A tyrosine on a beta strand, with small and aliphatic residues for neighbors, is the landmark of this site on vegetative incompatibility protein HET-E-1 from Ceratocystis lukuohia. The sequence used here may be just one domain of that protein.

Target: MPPQTWLSKEEETKRHQAEVENTLPGTLVAYSDGSKDASGNAGAGWAIIEDGATREVYHIALGKWMEVADADAVGALEATKRATACEGAREIRLCLDNRGVVDRLRNAATKNSTSEESVDETRRILKVWADKTPGRLARVL

Starting antibody Fv: VH: EVQLQQSGAELVKPGASVKLSCTSSGFTSINSSIQWVKQRPEEGLEWIGRILLSSGDTKYDPKFQGKATITVDTSSNTAYLQLNSLTSEDTALYYCTRTSRSIPAAFAYWGQGTLVTVSA VL: DIQMTQSPASLSASVGETVTITCRASGNIIRLLSWFQQKQGKSPQLLVYSASNLADGVPSRFSGSGSGTQYSLKINSLQPEDFGTYYCQHVVSPPYTFGGGTKLEIK

Here is the predicted structure of the unmutated complex.
């Protein structure tokens, strides 16, 4: 399994200990999903979960010219913008079902095309957010 | 490992109230929620409501507004379900179930259930 | 409120067969769907969370899939211990409704 790209091994160990002691501040889980209906209409939805409950749910229409993988990337970006705007979170878990998007978010080294702008921006936002405050953790799952 | 222990079976008369308990042990987190689920004999699962442990905020299925009240005592890690104005339709097995920090979007931990029997 | 329509209501199958159970939501649930197994006389047990993630200890012959409003639980190569009743539940917004259940019986 690919390692989490925003924490060192030492930080993962310390964070695991804090989770065992139940001392870690709030965790936001962001789910997003891109879809395309039988008529070709693409859309994206996302939800923010905090404290075991859904806090926000959004949907947007993306038109007929967008493929599902692109809708997944837009959803991930929008979910990330919402999650990183939350003041109290110390951990964000971005949960996606598109393995290509997940792999691209985890592997920071390569930019392939302008069509991946949403993925690149998502990675940038997560990195900025995680680096801004000691102890923050961003995970893509 | 989180374990949920529920209170014992209740035999009550119509019109009465009952208060069921659900105590969590093991690794628990205030960043989780507890829901209550009803299962009548030979029937499916029916969501009653849930409570957030961090704030005490509750939500209920409209069918249970006024029927059910969910509370929590965080000092004892115990959630409660109070059922009012009992009728024969309230005879059921009642489960508490809980999210965890590792799986915050699902109810992974279930109590053993409490049978409530309402009979004249 | 989001309604969950689960099908089939009952299903007979032999050991070794592959079966699929479905849940349709009346609105987009963004993969916030769990699958549970309930054996006679026991509490439900979580099998799948977030549409496709297996809970700890669940055999790999179980798999979940779906997005939007359509979700499926697939059980490959049925074993004797897989017979029981299966439920889906969404958690996108209260009320967190369950599907009506699928009773899986040995043929």
């Amino acid at each position: 399994m690919p390692p989490q790209t925003w924490l060192s091994k030492e930080e993962e160990t310390k964070r695991h200990q804090a989770e065992v002691e139940n001392t870690l501040p709030g965790t936001l889980v962001a789910y997003s999903d891109g879809s395309k209906d039988a008529s070709g209409n693409a859309g994206a939805g996302w939800a923010i979960i905090e404290d075991g409950a859904t806090r926000e749910v959004y949907h947007i229409a993306l038109g007929k010219w967008m493929e599902v993988a692109d809708a997944d990337a837009v959803g991930a970006l929008e979910a990330t913008k919402r999650a990183t705007a939350c003041e109290g979170a110390r951990e964000i878990r971005l949960c996606l079902d598109n393995r290509g998007v997940v792999d691209r978010l985890r592997n920071a080294a390569t930019k392939n095309s302008t069509s991946e702008e949403s993925v690149d921006e998502t990675r940038r936002i997560l990195k900025v957010w995680a680096d801004k405050t000691p102890g923050r953790l961003a995970r893509v799952l | 490992e989180v374990q949920l222990q529920q209170s014992g079976a209740e035999l009550v008369k119509p019109g009465a109230s009952v208060k069921l308990s659900c105590t969590s042990s093991g690794f628990t987190s205030i960043n989780s929620s507890i829901q209550w689920v009803k299962q009548r004999p030979e029937e499916g699962l029916e969501w009653i409501g849930r409570i957030l442990l961090s704030s005490g905020d509750t939500k209920y299925d409209p069918k249970f507004q006024g029927k059910a009240t969910i509370t929590v005592d965080t000092s004892s890690n115990t959630a409660y379900l109070q059922l009012n104005s009992l009728t024969s339709e309230d005879t059921a097995l009642y489960y508490c179930t809980r999210t965890s920090r590792s799986i915050p979007a699902a109810f992974a931990y279930w109590g053993q259930g409490t049978l409530v029997t309402v009979s004249a | 409120d989001i309604q969950m329509t689960q099908s089939p209501a009952s299903l007979s199958a032999s050991v070794g067969e592959t079966v699929t159970i479905t849940c349709r939501a009346s609105g987009n649930i963004i993969r916030l769907l769990s699958w549970f197994q309930q054996k006679q006389g026991k509490s439900p047990q979580l099998l799948v969370y977030s549409a496709s993630n297996l809970a700890d200890g669940v055999p790999s012959r179980f798999s979940g899939s779906g997005s939007g409003t359509q979700y499926s639980l697939k059980i490959n190569s049925l074993q004797p211990e897989d017979f029981g009743t299966y439920y889906c539940q969404h958690v996108v917004s209260p009320p967190y409704t369950f599907g009506g259940g699928t009773k899986l019986e040995i043929k």

Nothing described here has been made or assayed, so all structures and binding effects are computed predictions. Residues are numbered sequentially along each chain, without an antibody numbering scheme.

That tyrosine is the target's Y31. At the start, the light chain covers it and the nearby strands and reaches the target's D33 and D97. The heavy chain lies over the target's loop at D51 and G52 and the stretch around N22 and L24.

Round 1 tries light-chain L32Y, in CDR-L1, where the leucine rests against the target's Y31 and I49. The variant ranks far worse than the starting design. It has no reliable pose from which to read contacts, but a rigid aromatic ring may be too large for the space the leucine fills.

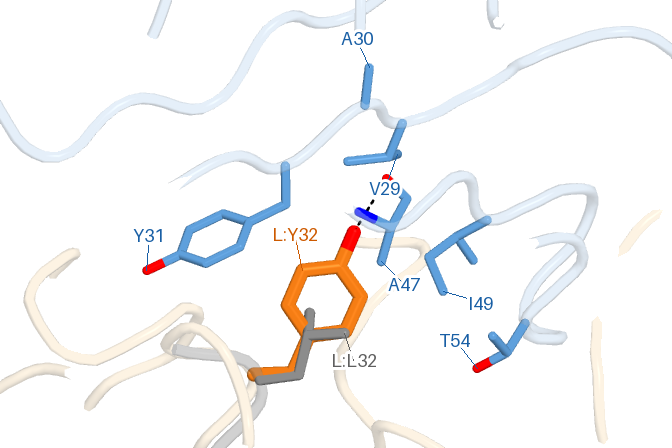
Light-chain L32Y near the target's Y31, A47 and I49, with the old side chain gray, the new one orange and target residues blue. Only one of the repeated predictions is pictured each time, with dashes for its possible hydrogen bonds; the discussion ignores those that don't recur across predictions.

Round 2 makes light-chain I30Y in the same loop. The isoleucine lies on the target's S32, G45 and W46. Binding is predicted to weaken, and the complex cannot be placed with confidence. A compact branched side chain can sit close to a strand at a glycine, and tyrosine probably cannot match that fit.

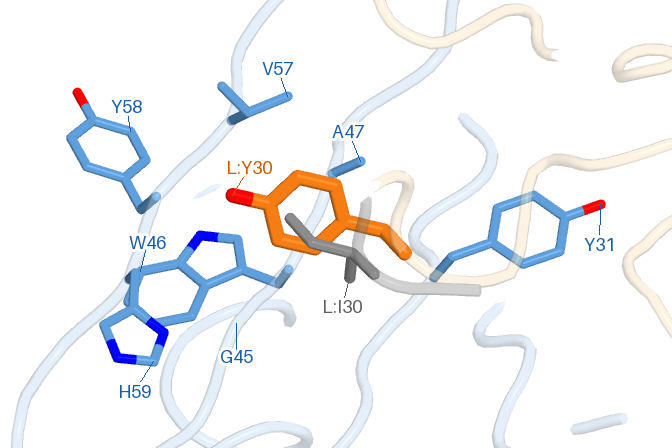
Light-chain I30Y beside the target's G45, W46 and H59.

Round 3 combines heavy-chain S33R and L52M. The serine, in CDR-H1, hydrogen-bonds to the backbone of the target's G52, and the leucine, in CDR-H2, contacts the target's A53. Together they rank worse, with no dependable pose. Arginine could crowd a loop that serine approaches closely, though the methionine may also be responsible.

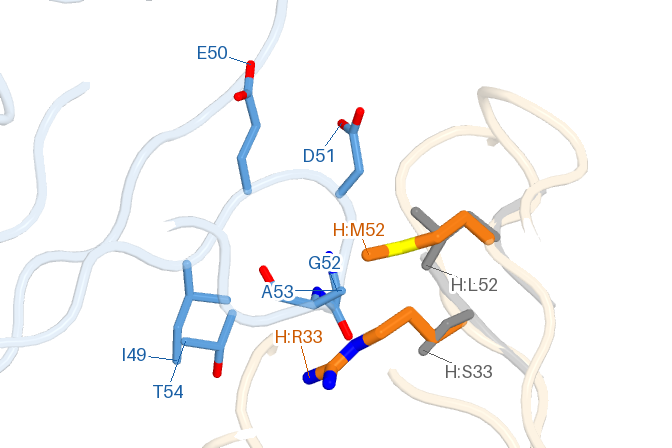
Heavy-chain S33R and L52M, laid onto the earlier design's pose, near the target's D51, G52 and A53.

Round 4 is heavy-chain S29R, at a CDR-H1 serine that only grazes the target's N22. The ranking hardly moves. The arginine brushes the target's E21, N22 and T23 without forming a salt bridge, so simply placing a positive charge near an acid seems to earn little.

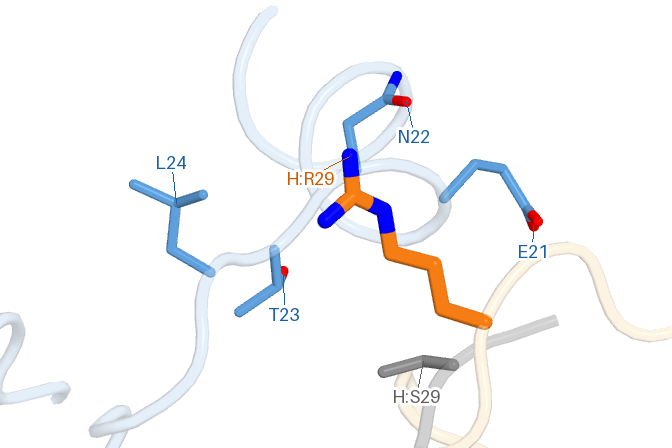
Heavy-chain S29R alongside the target's E21, N22 and T23.

Round 5 pairs heavy-chain S54H with light-chain R31N. The CDR-H2 serine hydrogen-bonds to the target's D51, while the CDR-L1 arginine lies against the target's D33 and D97 and forms a salt bridge with the latter. This variant is predicted to bind far more weakly, and its pose is uncertain. Taking a positive charge away from the aspartates is a plausible cause, but the histidine's share is unknown.

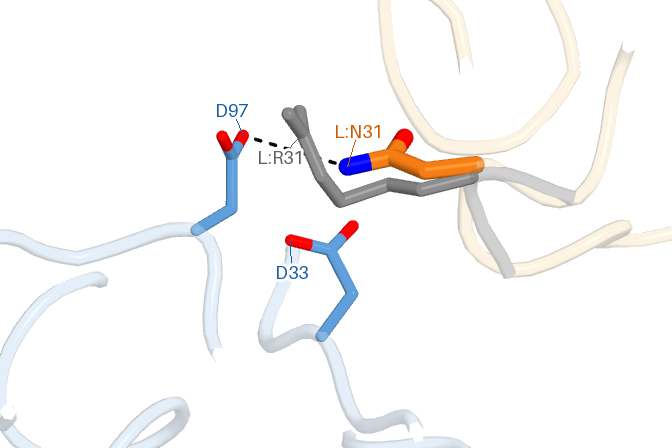
Light-chain R31N with the target's D33 and D97.

Round 6 brings heavy-chain S54R and R101Q. The serine is again the partner of the target's D51. The arginine, in CDR-H3, touches the target's L24 and hydrogen-bonds to T27, and it also makes a backbone hydrogen bond with the target's R93, whose like charge is close by. The pair ranks better and becomes the best design so far.

Heavy-chain R54 now forms a salt bridge with the target's D51 and leans on P25. Heavy-chain Q101 makes backbone hydrogen bonds with the target's E21 and R93 and rests on E21. Elsewhere, heavy-chain S102 reaches the target's Q17, and light-chain V91 loses its backbone hydrogen bond to the target's T54. Adding an attraction and removing a repulsion could both help, and this round cannot separate them.

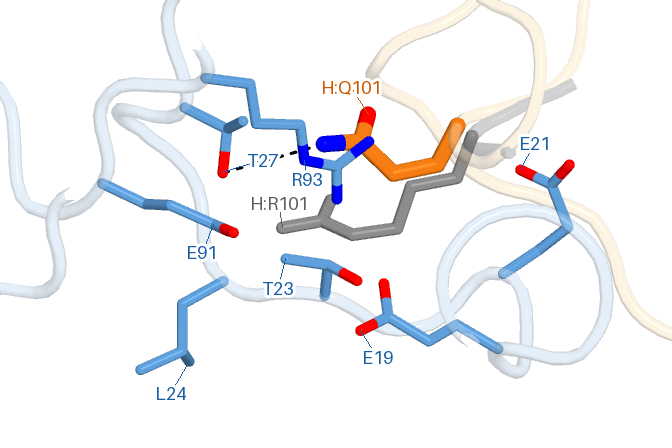
Heavy-chain R101Q among the target's E21, L24, T27 and R93.

Building on that design, round 7 tests heavy-chain F27L and light-chain V92A. The CDR-H1 phenylalanine lies against the target's E21. The CDR-L3 valine touches the target's V57 and makes a backbone hydrogen bond with T54. The result ranks far worse and yields no trustworthy pose. Both side chains shrink, so lost packing is a reasonable guess. Phenylalanine at this position also often supports the shape of CDR-H1.

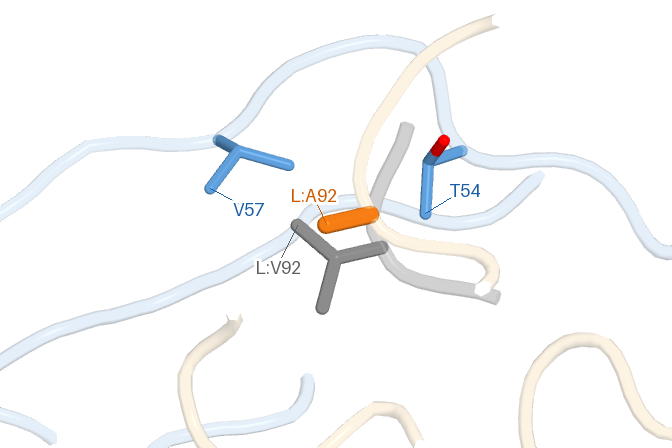
Light-chain V92A next to the target's T54 and V57.

Round 8 makes heavy-chain T99S, at a CDR-H3 threonine in faint contact with the target's G52. Predicted binding is essentially unchanged, so the threonine stays. Serine keeps the faint contact, suggesting that the methyl group matters little. Light-chain N28 gains a backbone hydrogen bond with the target's H59, while heavy-chain S33 loses its packing against the target's G52.

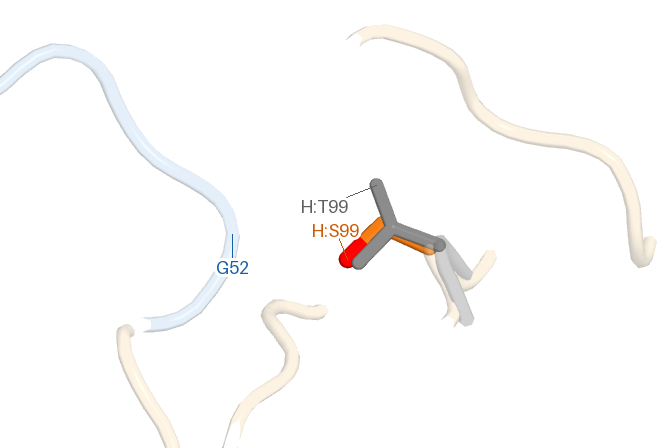
Heavy-chain T99S near the target's G52.

In round 9 the change is light-chain S50M, in CDR-L2, where the serine hydrogen-bonds to the target's Y31. It ranks level with the best design so far and is not kept. Methionine lies against the tyrosine instead, perhaps trading a polar contact for a comparable nonpolar one. Other contacts shift too: heavy-chain R54 gains a salt bridge with the target's E50, and heavy-chain S33 swaps its hold on the target's G52 for a backbone bond with D51.

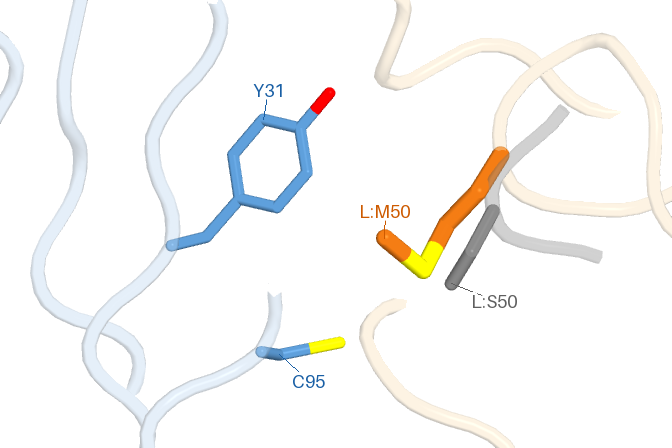
Light-chain S50M with the target's Y31 and C95.

Round 10 couples heavy-chain N31R with R54S. The CDR-H1 asparagine hydrogen-bonds to the backbone of the target's T23, and the arginine holds the salt bridge to the target's D51. No clear difference in binding is predicted, and neither change is carried forward. Heavy-chain R31 takes over the salt bridge and the contact with the target's P25, while the restored serine hydrogen-bonds to D51. It looks as though either loop can supply the positive charge.

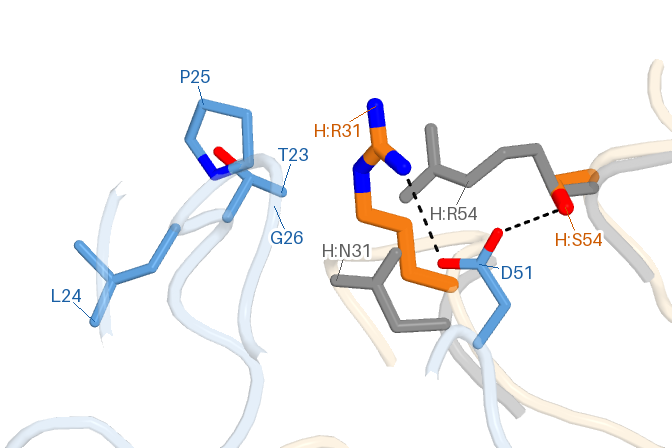
Heavy-chain N31R and R54S around the target's P25 and D51.

Round 11 puts heavy-chain F27E together with S33R. The phenylalanine contacts the target's E21, and the serine sits against the target's G52, hydrogen-bonded to its backbone. A large weakening of binding is predicted, with no convincing pose. Glutamate could repel E21 or unsettle its own loop, and arginine may crowd G52. Both positions have featured in earlier losses, but neither has been changed alone.

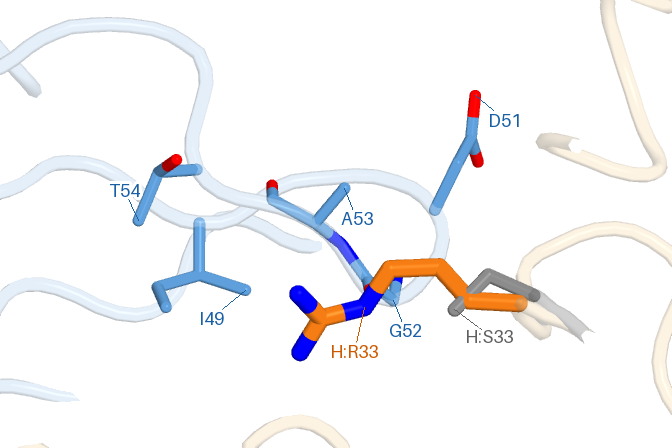
Heavy-chain S33R, laid onto the earlier design's pose, by the target's D51, G52 and A53.

Round 12 tries light-chain V92H, replacing the valine that touches the target's V57 and makes a backbone hydrogen bond with T54. This variant is predicted to bind more tightly and takes over as the best design so far. Histidine preserves both interactions and adds a hydrogen bond to the target's H59. Light-chain Y96 also gains hydrogen bonds to the side chain and backbone of the target's T54. The likely advantage is a ring that still covers V57 while reaching a polar partner, which neither valine nor alanine can do.

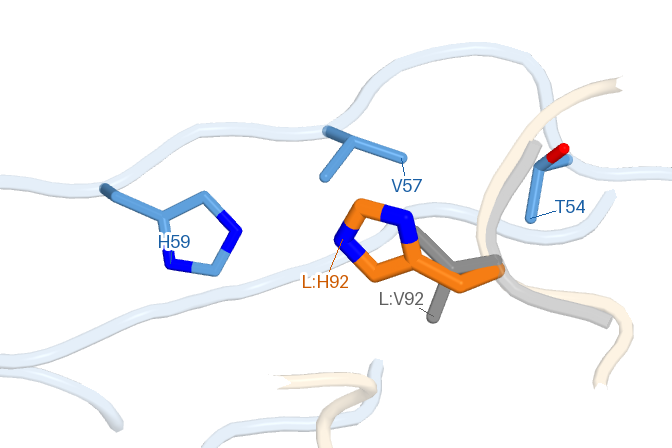
Light-chain V92H beside the target's T54, V57 and H59.

Round 13 introduces heavy-chain S32Q and light-chain L32Q. The CDR-H1 serine just skims the target's D51 and G52, and the leucine sits on the target's Y31 and I49. The ranking falls far below the best design so far, and no pose is well supported. A polar amide is probably a poor substitute on that hydrophobic patch. Taken with round 1, this suggests that both shape and nonpolar character matter there, although the heavy-chain change may contribute.

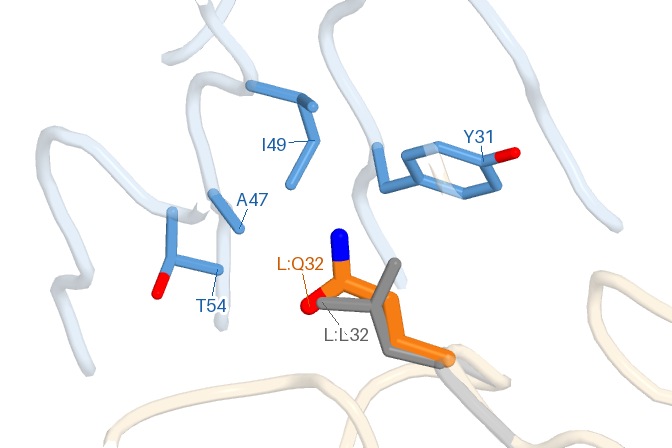
Light-chain L32Q, laid onto the earlier design's pose, near the target's Y31, A47 and I49.

Round 14 combines heavy-chain N31R with light-chain S52G. In the current model, the asparagine hydrogen-bonds to the backbone of the target's L24 and touches D51. The CDR-L2 serine has no consistent target contact. The combination ranks better, making it the best design so far.

The arginine keeps the bond to L24, lies along the target's P25 and G26, and forms a salt bridge with D51. Unlike in round 10, heavy-chain R54 is still present, so having both arginines around D51 may explain the gain. The glycine makes no consistent contact either, but an indirect effect on its loop cannot be excluded.

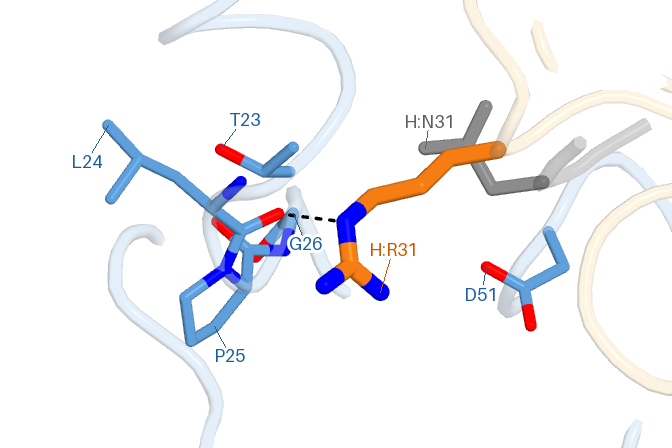
Heavy-chain N31R with the target's L24, P25, G26 and D51.

Round 15 makes light-chain R31H. By now this arginine forms a salt bridge with the target's D33, rests on D97 and hydrogen-bonds to the backbones of the target's S32 and C95. The change is predicted to weaken binding. Histidine still touches both aspartates but loses the salt bridge and the hydrogen bonds, and new contacts from heavy-chain S102 and light-chain L32 do not make up for it. Like the asparagine in round 5, it is shorter and largely uncharged, which suggests that this spot needs arginine's reach and charge.

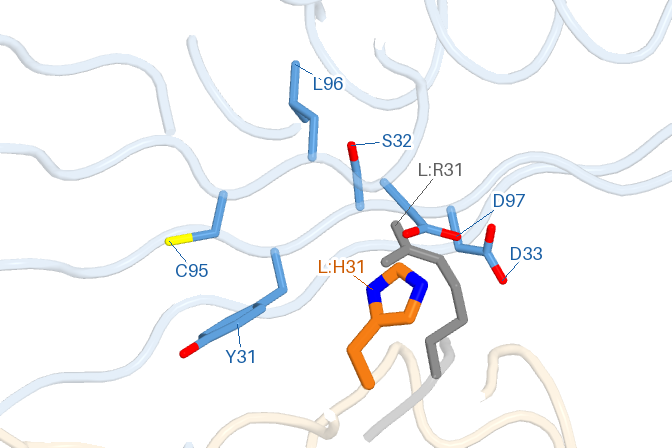
Light-chain R31H among the target's S32, D33, C95 and D97.

Round 16 trims CDR-H3 with heavy-chain T99S and A106G. The threonine now rests on the target's G52, while the alanine has no regular contact. The variant ranks about the same and is not adopted. Serine maintains the G52 contact, glycine adds none, and heavy-chain R54 slips off the target's D51. Neither methyl group appears important.

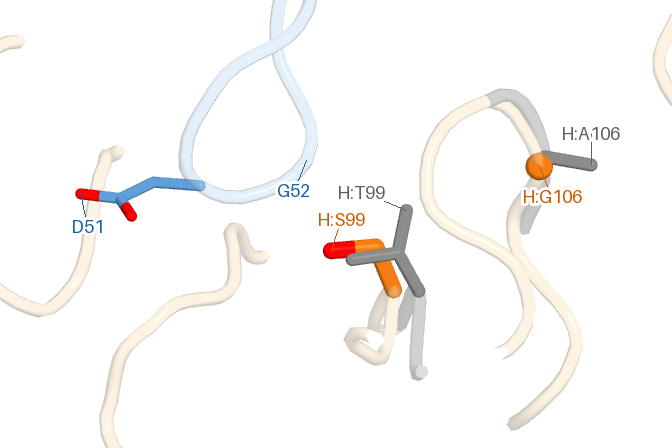
Heavy-chain T99S and A106G near the target's D51 and G52.

The best design overall is the one from round 14, carrying heavy-chain N31R, S54R and R101Q with light-chain S52G and V92H. It ranks far better than the start, and its predicted interface is moderately confident.

Final design: VH: EVQLQQSGAELVKPGASVKLSCTSSGFTSIRSSIQWVKQRPEEGLEWIGRILLRSGDTKYDPKFQGKATITVDTSSNTAYLQLNSLTSEDTALYYCTRTSQSIPAAFAYWGQGTLVTVSA VL: DIQMTQSPASLSASVGETVTITCRASGNIIRLLSWFQQKQGKSPQLLVYSAGNLADGVPSRFSGSGSGTQYSLKINSLQPEDFGTYYCQHVHSPPYTFGGGTKLEIK

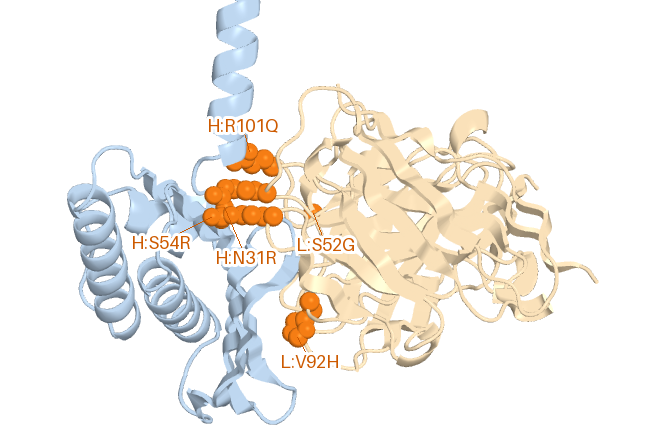
The whole final complex, with the target pale blue, the binder pale orange and side chains that differ from the start as orange spheres.

For this target, the predictions favor a compact hydrophobic center with positive charge at the acidic spots around it. Light-chain I30 and L32 supply that center, with branched aliphatic side chains against the target's Y31, G45 and W46. Light-chain R31 serves the target's D33 and D97, and arginines at heavy-chain 31 and 54 flank the target's D51. At light-chain 92, histidine is favored for covering the target's V57 while hydrogen-bonding to H59, with light-chain Y96 engaging T54 alongside it.

On less direct evidence from paired changes, the predictions also favor a small serine at heavy-chain 33 against the target's G52, phenylalanine at heavy-chain 27, and a neutral residue at heavy-chain 101 near the target's R93. Heavy-chain 29, 99 and 106 and light-chain 50 tolerate the substitutions tried. The things to avoid are tyrosine at light-chain 30 or 32, loss of the arginine at light-chain 31 and, more tentatively, glutamine at light-chain 32, alanine at light-chain 92 or a bulky side chain against the target's G52.